The target was the stress response protein NhaX from Acidithrix: MIPTIMVAIDQDDASKAALLWAIELASILSAKVVGVHACGLLNQDSNGSITPTKGHMDSIRERFGSEWAKPLSDSGLDYELVLRDGNPVSVLLMLESEVGADLIVVGSRGHSVIGGLIDSTSHHVSEAARCPVVIVHPPL

The starting design was a 76-residue minibinder: SPPFEIVLKADSNGKNIEVEINYNGHKGKMIGKFDEDKDKYVIEKFEAESEEVRLLLLEYLEELSEQKRERRRRRQ

Computed backbone of the complex, before any changes:
């Protein structure tokens, strides 16, 4: 039984394909979807205080509001949407435990590493996750 | 707890929502239920530790209400 499917959400084609794939599977299984976006939205000043910029606030509203969440809100599923500051591998592995994920779905190119090599997010999550991981490639 | 996090929980019919936020150590929470007569989410619980958190939650509430209104128009 897979009651909880966690999916990494981002703007690239592979991440978009992963989200749609996860939604389709969740619909078949009547599973809950936890959509996760890891972001670096905060600045740290010379005193160590963390503040967002104005551009980050607008981006939060756009990403967390209408464009990014629409496939989930249209799905007819129970869902959670988590926007969390941090490294995407760390965020996904921490949330795996927090939400009790039974399956993690990631795109093959969630966050690019320098040089366009193997997407380290999907690789590291697949190595360290305690539940099965599905890696979704972008459409041809 | 991370220095920034937003968590939305929504049920399958979109009637009930819960939003929690942690923003630079300031916390906020809102619970809303969609009121079909008013065509928007009505707040059942709202707490905000700072003006920035309060404004962010209110902006998000309006976005969620508009998304729900759009879904209702398509189904009618």
């Amino acid at each position: 039984m897979i009651p909880t499917i966690m999916v990494a959400i981002d703007q690239d084609d592979a991440s978009k394909a992963a989200l749609l794939w996860a939604i389709e599977l969740a619909s078949i299984l009547s599973a809950k979807v936890v959509g996760v976006h890891a972001c670096g939205l905060l600045n740290q000043d010379s005193n160590g205080s963390i503040t967002p910029t104005k551009g980050h606030m607008d981006s939060i509203r756009e990403r967390f509001g209408s464009e990014w969440a629409k496939p989930l809100s249209d799905s007819g599923l129970d869902y959670e949407l988590v926007l969390r500051d941090g490294n995407p591998v760390s965020v996904l592995l921490m949330l795996e435990s927090e939400v009790g994920a039974d399956l993690i779905v990631v795109g093959s190119r969630g966050h690019s590493v320098i040089g366009g090599l193997i997407d380290s997010t999907s690789h590291h999550v697949s190595e360290a996750a305690r539940c099965p991981v599905v890696i979704v490639h972008p459409p041809l | 707890s991370p220095p920034f996090e937003i968590v939305l929980k929504a049920d399958s019919n979109g009637k009930n929502i819960e939003v929690e936020i942690n923003y630079n150590g300031h916390k906020g929470k809102m619970i809303g239920k969609f009121d079909e007569d008013k065509d928007k989410y009505v707040i059942e619980k709202f707490e905000a530790e700072s003006e920035e958190v309060r404004l962010l939650l209110l902006e998000y509430l309006e976005e969620l209400s508009e998304q729900k209104r759009e879904r209702r128009r398509r189904r009618q």

The site centred on the target strand from Y79 to R84, with its flanking loops and nearby helical residues. The binder's first strand lay alongside it, with F4, I6, L8 and A10 hydrogen bonding, backbone to backbone, to target D85, L83, L81 and Y79 respectively. The binder's helix reached target residues from M57 to D74. All structures and binding effects here were computed, and none is an experimental finding.

In the first step, S12->K was predicted to perform like the reference, initially the starting design. The binder's loop serine had rested against target L77 and made a backbone hydrogen bond to D78. Lysine only grazed that loop and formed no salt bridge with the aspartate, so the serine stayed.

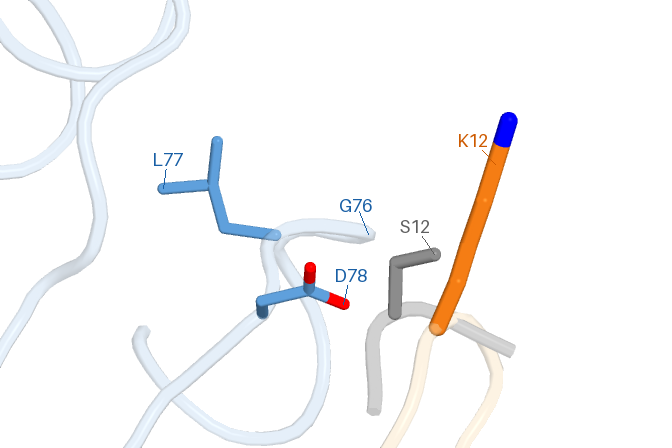
S12->K beside target G76, L77 and D78, with the old side chain gray, the new one orange and target residues blue. Only one of the repeated predictions is pictured each time, with dashes for its possible hydrogen bonds; a bond that most other predictions lack is treated as absent in the text.

A10->V gave a predicted improvement and became the reference. Like alanine, valine paired with the backbone of target Y79 and lay against that residue, while contacts elsewhere were both gained and lost. Its branched side chain favors strand geometry and may have steadied the pairing.

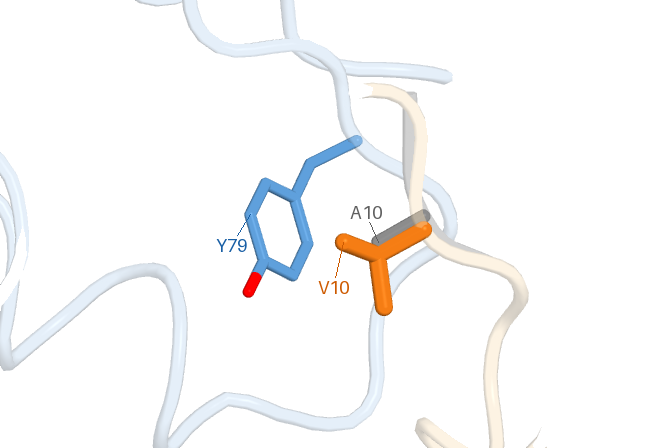
A10->V beside target Y79.

With F4->H, predicted binding was far worse than for the reference. The phenylalanine, at the start of the binder's strand, had nestled among target C39, P52, M57, L83 and D85. Histidine yielded no reliable binding mode, perhaps because its smaller, polar ring suited this mostly nonpolar patch poorly.

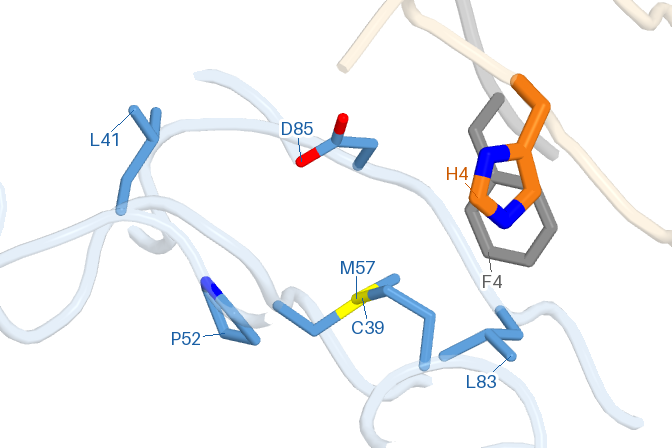
F4->H with target C39, L41, P52, M57, L83 and D85.

L56->F and R74->Y, both in the helix, left an equally good binder in the model and were not kept. Position 56 traded target K54 for M57 and R61. Tyrosine gave up the arginine's salt bridge to target D74, but also escaped the like charge of target K70, so gains and losses may have cancelled.

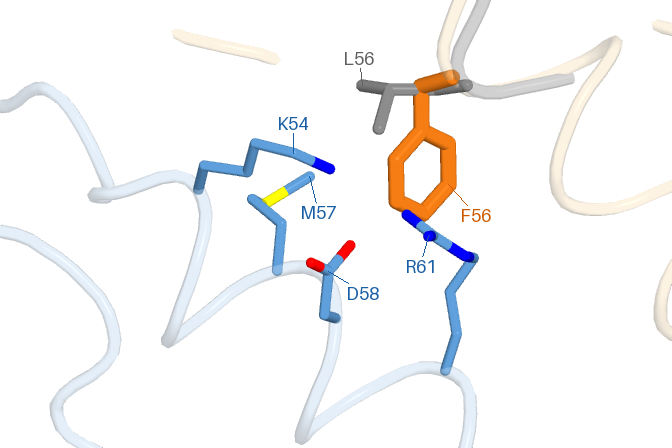
L56->F with target K54, M57, D58 and R61.

F4->Q came out as probably far looser than the reference in the prediction. The binder's ring had lain against target M57, L83 and their neighbors, and with glutamine the complex could not be modelled with confidence. A flexible polar amide was presumably a poor substitute for that broad hydrophobic face.

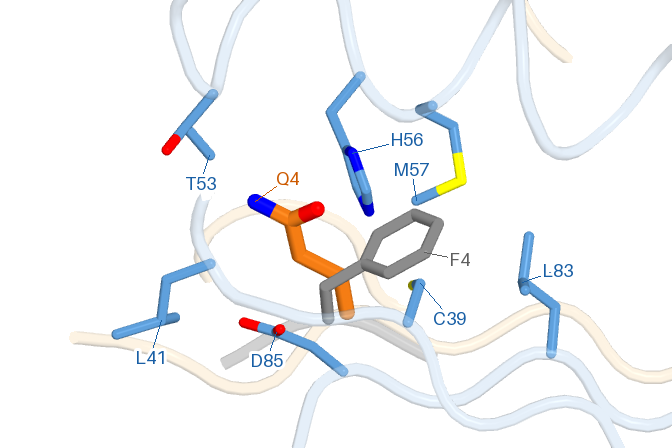
F4->Q with target C39, L41, T53, H56, M57, L83 and D85.

For the F4->L variant, computed binding was weaker than that of the reference. Leucine preserved the backbone bond to target D85 and the contact with L83, but no longer reached C39, P52 or M57. Hydrophobicity seemed enough to hold the binder in place, while covering the patch apparently took a larger side chain.

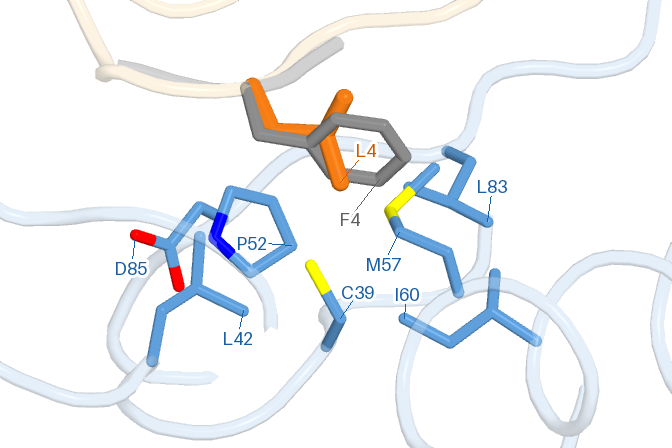
F4->L with target C39, L42, P52, M57, I60, L83 and D85.

The pair V10->F and L56->W was predicted to underperform the reference by a wide margin. On the strand, phenylalanine retained valine's contacts with target Y79. On the helix, tryptophan left target K54 for M57 and R61, hydrogen bonding to the M57 backbone. The added bulk may have been hard to accommodate, but the contacts did not explain the loss, and neither replacement was tested alone.

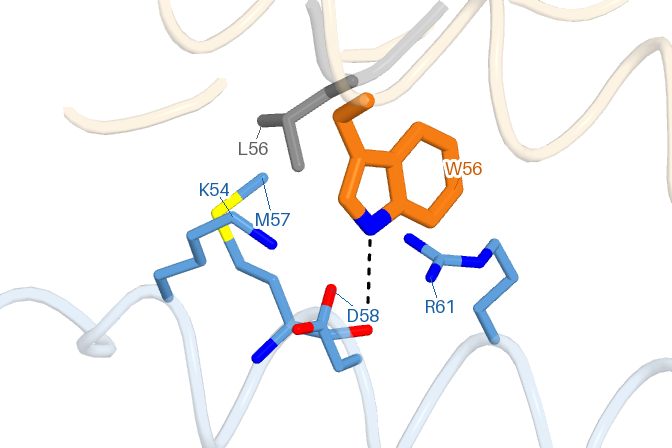
L56->W with target K54, M57, D58 and R61.

K9->E brought a large predicted regression. The lysine on the binder's strand had lain against target E80, and with glutamate no dependable pose emerged. Two negative charges facing each other across the paired strands were the likely cause.

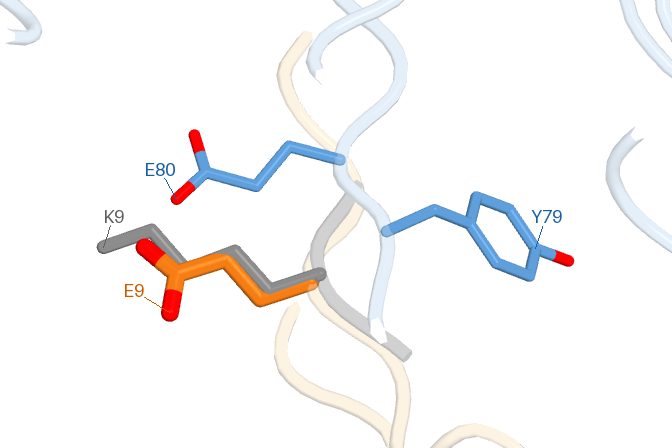
K9->E near target Y79 and E80, with the variant laid onto the earlier design's pose.

With N24->S, the modelled interface was worse than that of the reference. The binder's loop asparagine had only brushed target T51 and P52, and serine brushed T51 alone. Binder I6 and L56 also lost their contacts with target R61 and K54, respectively, but so small a local change offered no clear explanation.

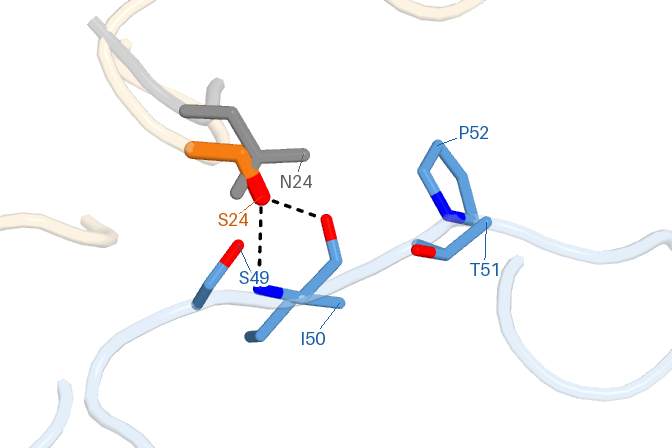
N24->S with target S49, I50, T51 and P52.

P3->L made the binder stronger in the prediction and was carried forward. Just ahead of the binder's strand, proline had made only glancing contact with target D85. Leucine reached target I50, and both it and binder F4 gained backbone hydrogen bonds to D85. Removing proline frees a backbone NH, which plausibly helped secure this end of the strand.

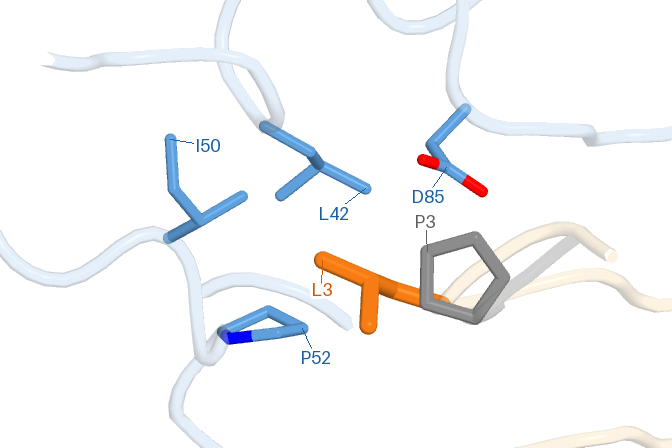
P3->L with target L42, I50, P52 and D85.

F4->Y with D37->K was modelled as probably tighter, and the pair entered the reference. Tyrosine kept the ring's contacts with target M57 and L83 and the backbone bonds to D85, and added L42. Binder loop position 37 had no persistent target contact with either side chain. That made tyrosine the more obvious contributor, though the two were never separated and the charge reversal could have mattered.

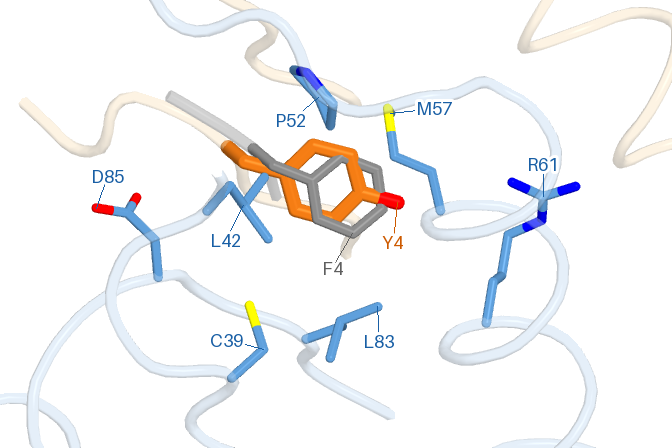
F4->Y with target C39, L42, P52, M57, R61, L83 and D85.

For the variant carrying Y60->H and E63->L in the helix, predicted binding was much weaker than that of the reference. Histidine still lay against target R61, as tyrosine had. Leucine, however, lost the glutamate's salt bridge to R61 and its hydrogen bond to the target E62 backbone, while binder E59 switched its salt bridge from target K54 to R61. Disrupting this polar network was a plausible cause, although histidine may have contributed.

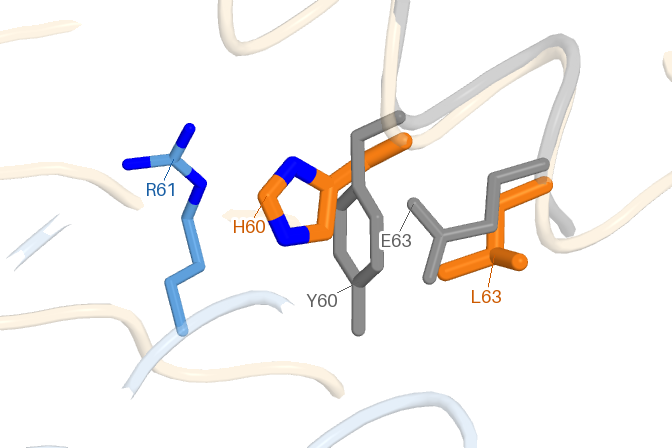
E63->L and Y60->H near target R61, with the old binder laid onto the new pose.

N24->L was predicted to perform on a par with the reference and was not adopted. The binder's asparagine had skimmed target I50, whereas leucine settled against P52. This extra nonpolar contact at the rim apparently added little.

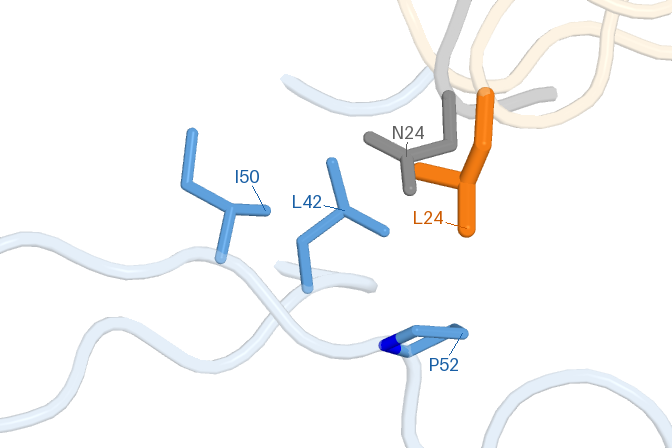
N24->L with target L42, I50 and P52.

E47->D registered no predicted change, and the reference stood. Neither side chain, on the binder's fourth strand, made lasting contact with the target, and the replacement preserved the charge.

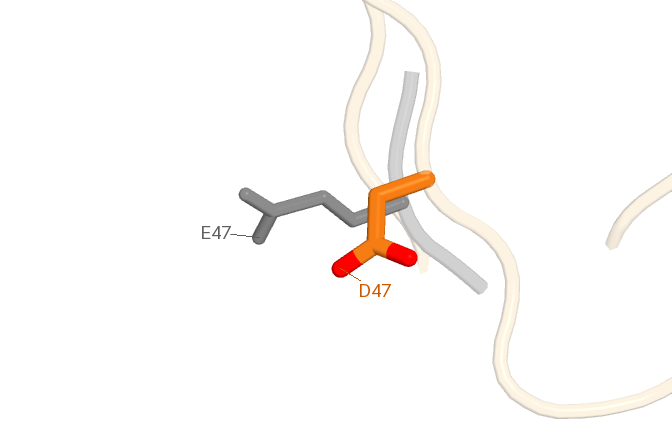
E47->D, with no target residue close enough to be drawn.

With D11->N and S12->P, the computed interface was far worse than that of the reference. In this binder loop, asparagine lost the aspartate's faint contact with target L77 and D78, and proline gave up the backbone bond to D78 and met target S73. The pose shifted, and binder E63 lost its salt bridge to target R61. Since lysine at 12 had been tolerated without the D78 bond, proline's rigidity or the change at 11 seemed a likelier cause than that bond alone.

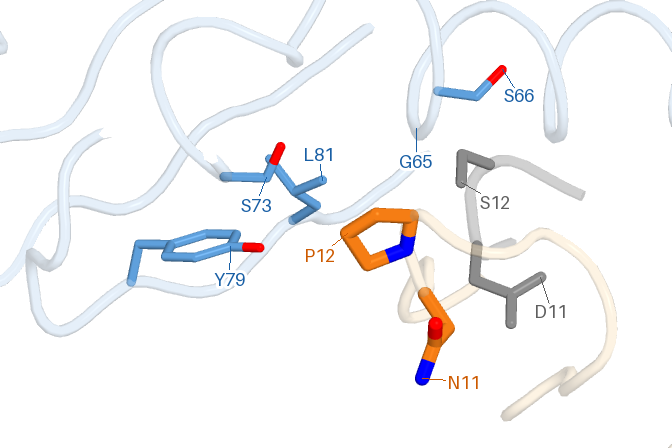
S12->P and D11->N with target G65, S66, S73, Y79 and L81, the old binder laid onto the new pose.

L8->K left a far weaker binder in the prediction. In the middle of the binder's strand, leucine had paired with the backbone of target L81 and pressed against that residue. Lysine gave no trustworthy placement, probably because it put a charge into a hydrophobic seam.

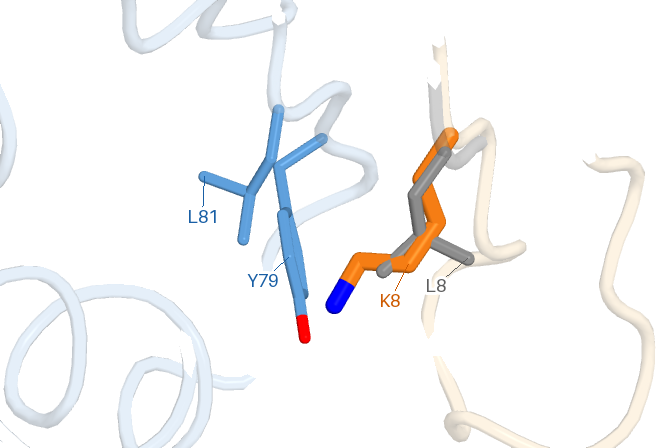
L8->K near target Y79 and L81, with the variant laid onto the earlier design's pose.

The best design overall carried P3->L, F4->Y, A10->V and D37->K. It was predicted to bind far better than the start, through a confidently modelled interface: SPLYEIVLKVDSNGKNIEVEINYNGHKGKMIGKFDEKKDKYVIEKFEAESEEVRLLLLEYLEELSEQKRERRRRRQ

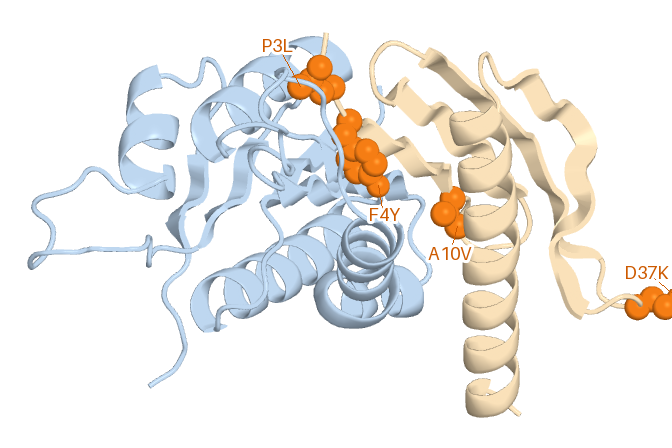
The whole final complex, with the target pale blue, the binder pale orange and the side chains that differ from the start as orange spheres.

The predictions favored a binder strand paired along target Y79 to D85, with hydrophobic side chains at alternating positions. Binder position 4 did best with a large aromatic ring against target M57 and L83, position 8 with leucine against L81, and position 10 with valine against Y79. Leucine was preferred to proline at 3, where the backbone could bond to target D85. Around this core, the favored design kept binder K9 opposite target E80 and, on evidence from a paired replacement, binder E63 opposite target R61. The changes to avoid were smaller or strongly polar residues at 4, a positive charge at 8, an acid at 9 and serine at 24. More tentatively, the predictions also argued against bulky aromatics at both 10 and 56, and against proline at 12.